# Editing a minibinder against an HTH cro/C1-type domain-containing protein

The target, an HTH cro/C1-type domain-containing protein: MQTWYLIENEADYQKATTRYEEIRETVQGTVENKEKQLLAFLINKYEEQLWEMPEVDPVELIKIRMEEFGYKAADLAKEYGDKGTVSKVLNYKQSLSLTMIRKFSKLLRIPIEALTKEYALQ

The starting design, an 80-residue minibinder: SVLERVRRLFRKYLPDFSDEDFDAFLGTNENLSGLGLRARANEALKWYAESHAGSGRAKEAKESAAKVFVLVRLKLEDDV

This is the structural model for those sequences.
């Protein structure tokens, strides 16, 4: 088994992803499966810092997850209890409340910290 | 499919990224894991950002590419 370190550049990233693909179909509990799990962690860690990210807007995240789960604004309103307020939030007329953040994070499986980020209203 | 979801993200945020370029980078990855697909997406997005370097849209292209990569990772984490 090759010795792996934190990935710090594109060459090591490509090397890690190439090795991951070579061993992706391994049986759980084997040495190669343990290597694959380590590579997945290291690759994911590097990818988190790969781009200088503008913060992703919490309302955009909500809308993307609504599309993925097949939810409409009415489904969010069932959780929150106020259709008008949900509509205003989705249209950038009003900010997310803490109650909304907790409920939508659970409903849409979005990490709470992603919904607490600051964003502009219209 | 997951690949079609990723294509929709590229179309939405990178309107001048052609379907032909998408297919060249990601469209033949039937043997790739979710991590392999993310690695291909990263390669495509770096190419896209570099193709606009030195233009009046260089900053916008780089920011759009970064946003798409974050969204691709979010989608693929749910499918693993």
């Amino acid at each position: 088994m090759q010795t792996w370190y934190l990935i710090e550049n594109e060459a090591d990233y490509q090397k890690a992803t190439t090795r991951y693909e070579e061993i992706r179909e391994t049986v759980q509990g084997t040495v190669e499966n343990k290597e694959k799990q380590l590579l997945a962690f290291l690759i994911n860690k590097y990818e988190e810092q790969l781009w200088e990210m503008p913060e992703v807007d919490p309302v955009e995240l909500i809308k993307i997850r609504m599309e993925e789960f097949g939810y409409k604004a009415a489904d969010l309103a069932k959780e929150y209890g106020d259709k008008g307020t949900v509509s205003k939030v989705l249209n950038y007329k009003q900010s997310l409340s803490l109650t909304m953040i907790r409920k939508f994070s659970k409903l849409l499986r979005i990490p709470i910290e992603a919904l607490t980020k600051e964003y502009a209203l219209q | 499919s997951v690949l079609e979801r990723v294509r929709r993200l590229f179309r939405k945020y990178l309107p001048d990224f052609s379907d032909e370029d998408f297919d060249a980078f990601l469209g033949t990855n039937e043997n790739l894991s979710g991590l392999g697909l993310r690695a291909r997406a990263n390669e495509a997005l770096k190419w896209y950002a570099e193709s606009h370097a030195g233009s009046g849209r260089a900053k916008e292209a780089k920011e759009s590419a970064a946003k798409v990569f974050v969204l691709v990772r979010l989608k693929l984490e749910d499918d693993v």

The site on the target takes in helical residues from E10 to E21, K36 to L50 and E60 to E68, along with the loop from W51 to V56 and the loop residues R24 and P111. It is rich in glutamates, with aromatic and aliphatic side chains scattered among them.

All structures and changes in binding here are computed, not measured. Each mutant is made from, and compared with, the working design, meaning the best one so far. Edits always refer to the binder.

## L35V

Once L35V is introduced, the predicted interaction with the target strengthens. The starting design cannot be placed on the target with confidence, so L35 has no reliable contacts to compare. In the mutant, V35 on helix 3 nestles against the target's T17, Y20 and I43.

Valine is shorter than leucine and branches closer to the backbone, so it may fit a patch where leucine is crowded. L35V is carried forward.

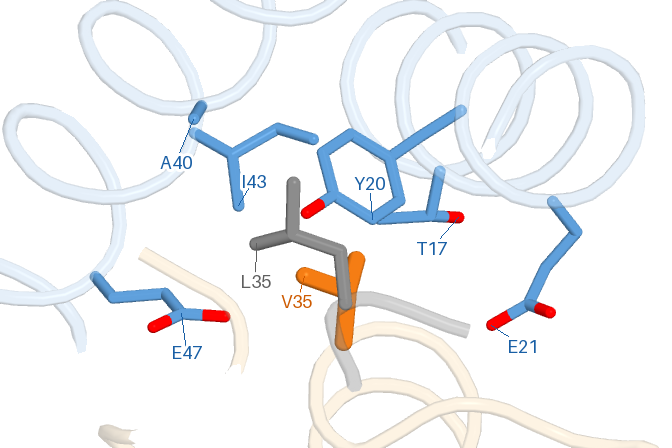
L35V with target residues T17, Y20, E21, A40, I43 and E47, showing the old side chain in gray, the new one in orange and the target's residues in blue. Each close-up shows one of several predicted models, with close polar atoms joined by dashes; only those that persist from model to model count as bonds in the text.

## H52N+R73K

In predicted binding, the H52N+R73K mutant is essentially unchanged. Position 52, on helix 3, makes no lasting contact with the target as either residue. On helix 4, R73 hydrogen-bonds to the target's N44 and lies against its E47, forming a salt bridge. K73 keeps all of this and adds a hydrogen bond to the backbone of target N44.

Either long, positive side chain seems able to serve here. With no clear gain, neither edit is kept.

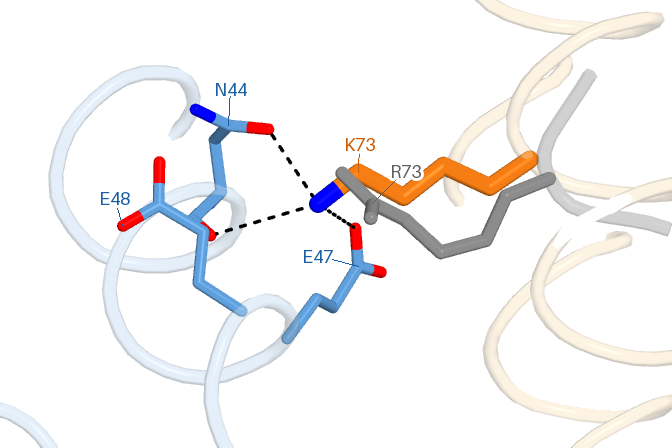
R73K with target residues N44, E47 and E48.

## L45V+A66L

If L45V+A66L is made, binding is expected to be far poorer. In the working design, L45 on helix 3 and A66 on helix 4 both rest against the target's W51. The mutant has no reliable placement on the target.

Shortening residue 45 may withdraw support from the tryptophan ring, while enlarging residue 66 may crowd it. The edits come together, so neither can be singled out, and both are dropped.

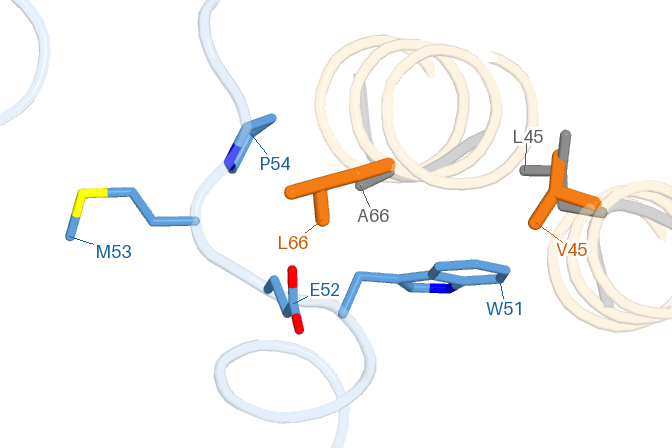
L45V+A66L laid onto the earlier design's pose, with target residues W51, E52, M53 and P54.

## S33M+R38K

With S33M+R38K, modelled binding drops sharply. Beforehand, the binder's loop residue S33 hydrogen-bonds to target E21 through backbone and side chain, and R38 on helix 3 lies along target E47 in a salt bridge. Afterward, the model cannot settle on a bound arrangement.

Methionine removes a hydroxyl, and lysine keeps arginine's charge but changes its reach and shape. This mutant alone cannot say which matters. The working design stays as it is.

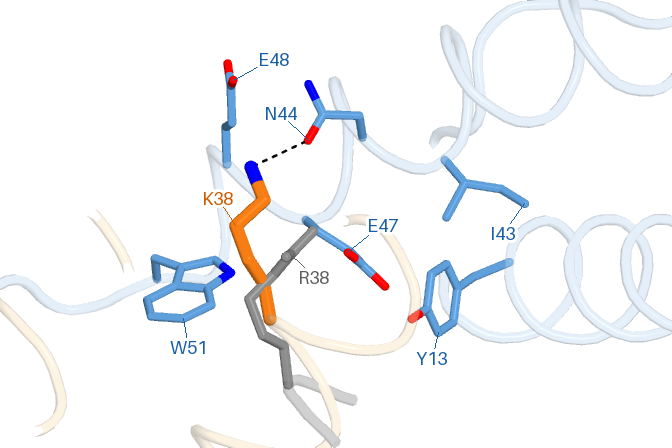
R38K with target residues Y13, I43, N44, E47, E48 and W51.

## R5M

From what the model says, R5M likely has little effect on binding. Position 5 lies on helix 1, and neither arginine nor methionine holds a steady contact with the target there, which may be why losing the charge matters so little. The edit is not kept.

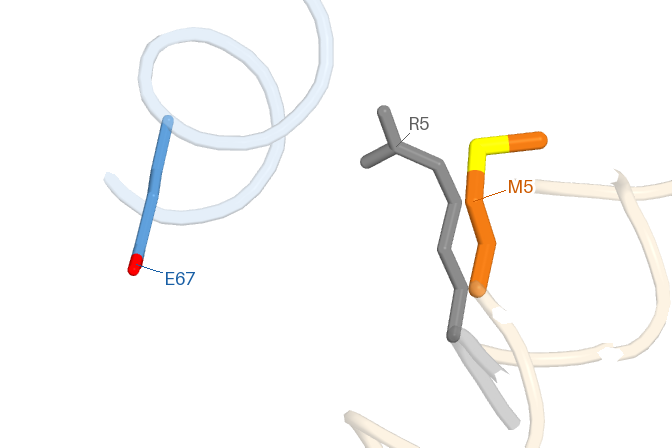
R5M with target residue E67.

## V70F+K75A

If V70F+K75A is introduced, binding is predicted to improve greatly. Both positions are on helix 4. V70 only grazes the target's P54, whereas F70 sits against its M53, P54 and L61. K75 lies against target I64 and E68, with a salt bridge to the latter, whereas A75 just brushes target R65 and E68. Elsewhere, the binder's L74 now meets target P111, and its D78 pairs with target R109.

An aromatic ring covering a hydrophobic patch that valine hardly reaches is an attractive explanation, but neither edit is tested alone, so the credit belongs to the pair. Both join the working design.

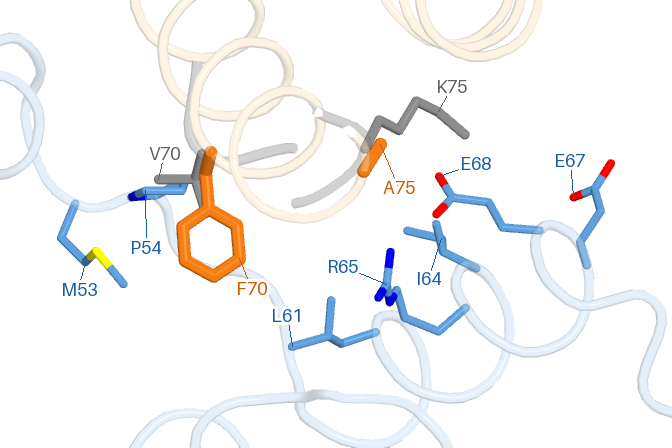
V70F+K75A with target residues M53, P54, L61, I64, R65, E67 and E68.

## N42E

Once N42E is introduced, the computed interaction weakens greatly. N42, on helix 3, hydrogen-bonds to the target's W51. E42 loses that bond, leans on target L50 and brings its negative charge close to target E10.

Trading a hydrogen bond for repulsion between like charges probably costs more than the new packing returns. N42 stays.

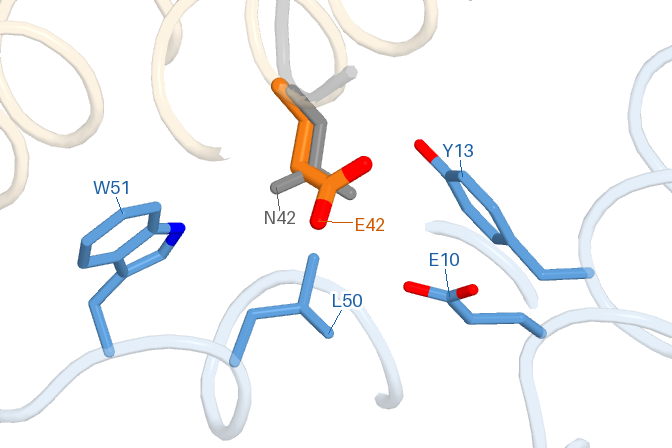
N42E with target residues E10, Y13, L50 and W51.

## R38M

In predicted binding, the R38M mutant is impaired. Methionine still lies against the target's E47 but cannot form arginine's salt bridge. The binder also loses the contact of A49 with target W51 and the salt bridge from D78 to target R109, while its R5 gains one to target E68.

Methionine appears to replace the hydrocarbon stem of arginine, leaving the work of the charged tip undone. R38 stays.

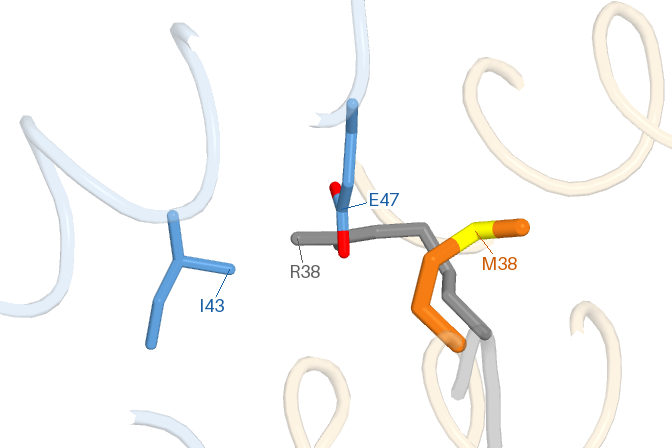
R38M with target residues I43 and E47.

## S33P+R38K

If S33P+R38K is made, binding is expected to be much poorer. Proline has neither a hydroxyl nor a backbone NH, and P33 rests against the target's E21 and R24 without serine's hydrogen bonds. K38 retains the packing and salt bridge with target E47. The binder's K12 loses its salt bridge to target E67 and its N31 loses a backbone hydrogen bond to target R24, while its R5 pairs with target E68.

Proline may distort the loop, or lysine may be an inadequate substitute despite its similar contacts. Neither edit is kept.

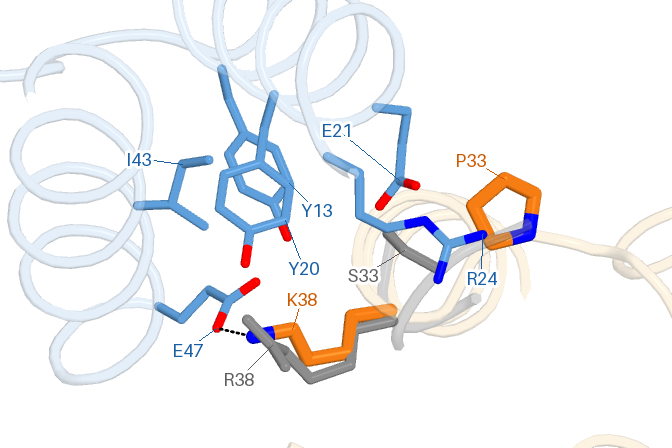
S33P+R38K with target residues Y13, Y20, E21, R24, I43 and E47.

## R38Y

With R38Y, modelled binding falls steeply. Where arginine pairs with the target's E47, tyrosine offers a rigid, uncharged ring, and the mutant can no longer be positioned with confidence.

Methionine also lacks the charge yet does less harm, which suggests that the ring's shape adds a penalty. The edit is discarded.

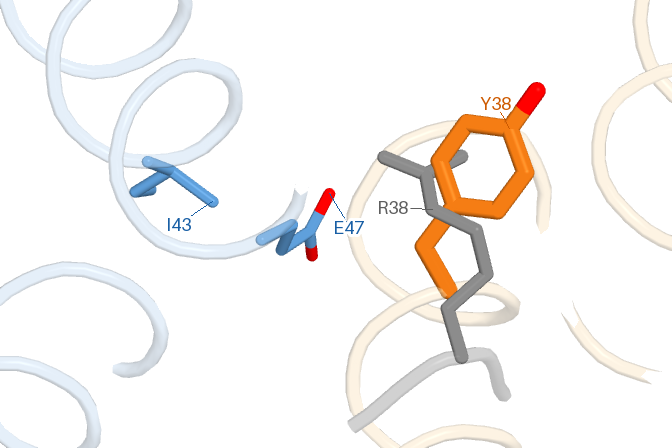
R38Y with target residues I43 and E47.

## G36E

According to the model, G36E likely leaves binding about where it is. G36, on helix 3, makes a backbone hydrogen bond to the target's E21. E36 instead puts a like charge near that residue, while the binder's S33 gains a contact with target R24.

These contacts do not readily explain the neutral result, though glutamate's greater preference for helices might offset the repulsion. G36 stays.

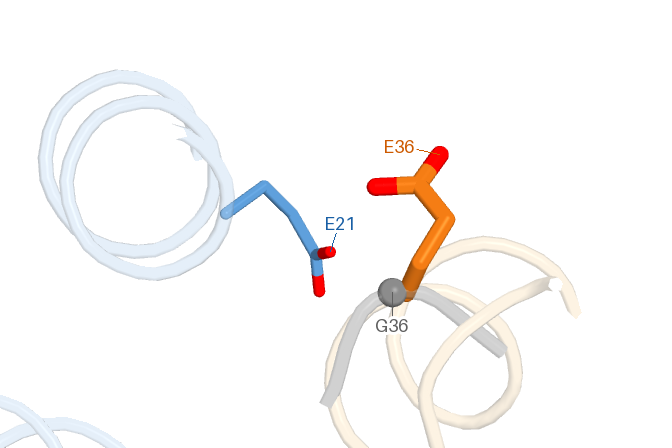
G36E with target residue E21.

## S33M

If S33M is introduced alone, binding is predicted to stay about the same. Methionine gives up serine's hydrogen bonds and only skims the target's E21 and R24. The binder's V35 gains a backbone hydrogen bond to target E21, its Y13 meets target E60, and its D78 pairs with target R24. Contacts from the binder's K12, N31 and K67 to the target's E67, R24 and V56, respectively, disappear.

Serine's bonds thus seem replaceable. This casts suspicion on R38K in S33M+R38K, although that mutant comes from an earlier working design. S33M is not kept.

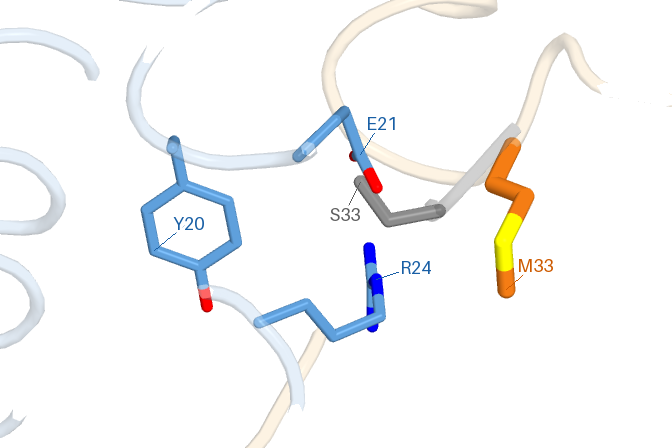
S33M with target residues Y20, E21 and R24.

## A65W

Once A65W is introduced, the predicted interaction becomes far weaker. A65, on helix 4, sits against the target's W51, whereas W65 makes only glancing contact with target E10. The binder's N42 turns from target W51 to target E10 and Y13, its L45 leaves target W51, and its K46 loses a salt bridge to target E10. The binder's F70 does gain contact with target W51.

The bulky side chain probably disrupts the pocket that receives the target's tryptophan. A65 stays.

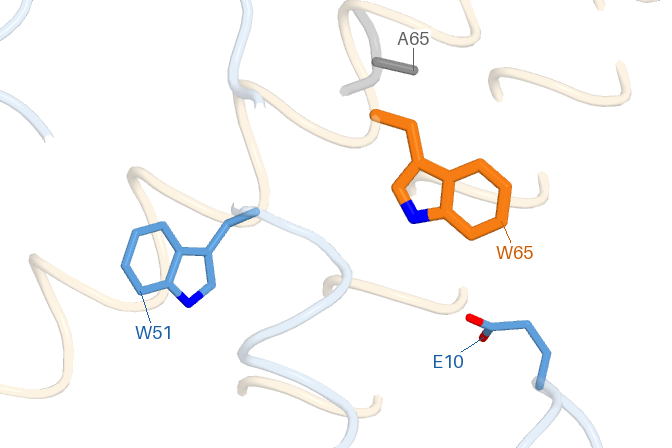
A65W with target residues E10 and W51.

## E77P

In computed binding, the E77P mutant is improved. Position 77 lies in the loop after helix 4 and has no persistent target contact before or after. The changes are elsewhere: the binder's D78 exchanges its salt bridge with target R109 for a hydrogen bond to target N44, its D79 hydrogen-bonds to target Y20, and its K67 meets target P54.

Proline restricts the backbone and may steer the tail toward the target. Removing a negative charge near an acidic site could also help. E77P is carried forward.

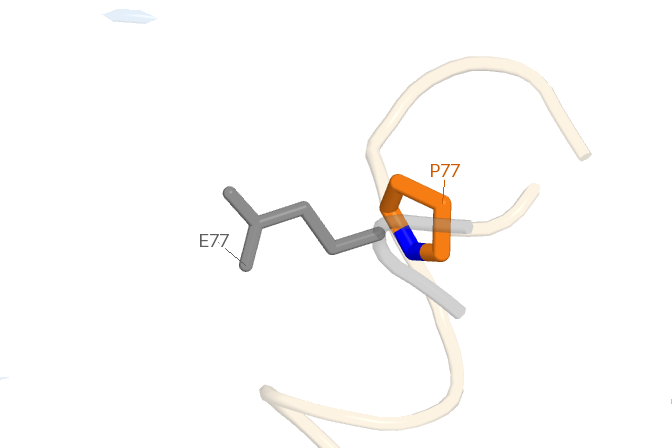
E77P, with no target residue close enough to be drawn.

## L74H

If L74H is made, binding is expected to be far poorer. L74, on helix 4, touches the target's L61 and P111. H74 keeps the contact with target P111 and hydrogen-bonds to the backbone of target R65, but leaves target L61. The binder's E43 also loses its hydrogen bond to target Q14, and its K67 parts from target P54.

A polar ring seems a poor match for this hydrophobic patch, even with a new hydrogen bond. L74 stays.

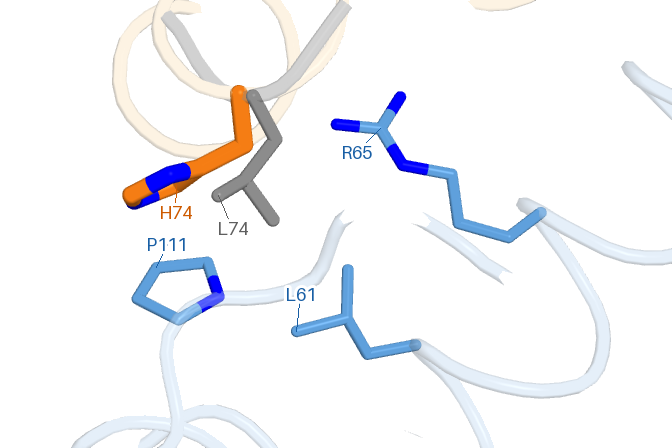
L74H with target residues L61, R65 and P111.

## L45Q

With L45Q, modelled binding drops heavily. L45 presses against the target's W51, but Q45 finds no stable partner on the target. The binder's N42, K46 and A49 also lose hold of that tryptophan, as its N42 shifts to target E10 and Y13 and its E43 settles against target Q14.

The rearrangement resembles that of A65W, suggesting that a polar lining can spoil this pocket much as excess bulk can. The edit is dropped.

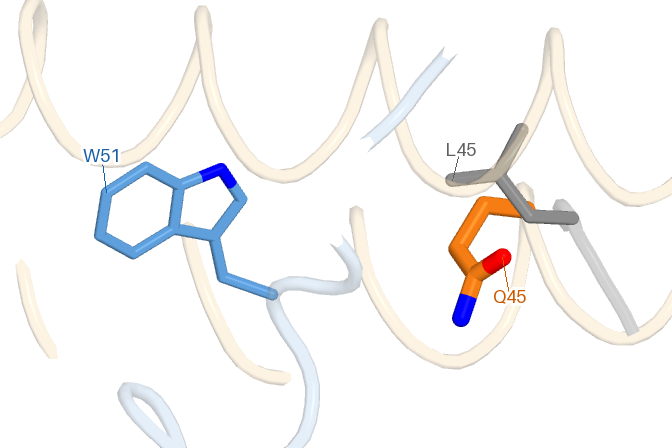
L45Q with target residue W51.

## L35V+V70F+K75A+E77P

The best design overall carries L35V+V70F+K75A+E77P. It is predicted to bind far better than the start, and its interface is modelled with confidence.

Its sequence: SVLERVRRLFRKYLPDFSDEDFDAFLGTNENLSGVGLRARANEALKWYAESHAGSGRAKEAKESAAKVFFLVRLALPDDV

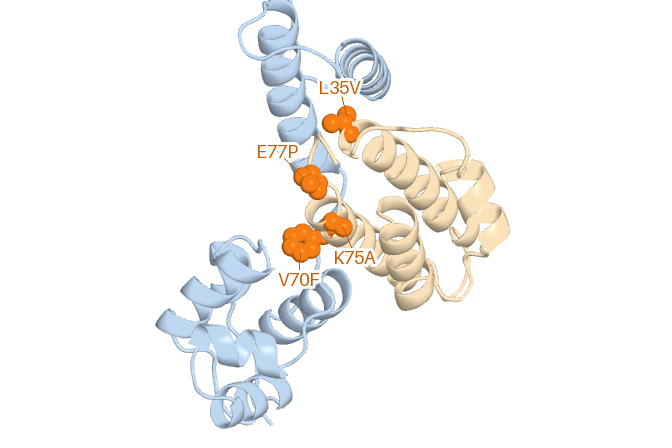
The whole final complex, with the target in pale blue, the binder in pale orange and the side chains that differ from the start as orange spheres.

## What this target wants from a binder

The predictions favor a snug, mostly nonpolar pocket for the target's W51, built from the binder's L45, K46, A49, A65, A66 and F69, with a hydrogen bond from its neutral N42. Position 45 does best as leucine and position 65 as small alanine. The case for a small residue at 66 rests only on a paired edit.

On either side, they favor hydrophobic residues of suitable size: compact V35 against the target's T17, Y20 and I43, L74 against its L61 and P111, and aromatic F70, tested only alongside A75, against its M53, P54 and L61. Opposite target E47, arginine is the best residue tried at binder position 38, while 73 appears to accept lysine too. Proline at 77 seems to help indirectly, and positions 5, 36 and 52 tolerate the edits tried, as 33 tolerates methionine.

The predictions argue against bulk at binder position 65, polar residues at 45 or 74, a negative charge at 42 and loss of the positive charge at 38. Lysine at 38 and proline at 33 also deserve caution, though neither is tested alone.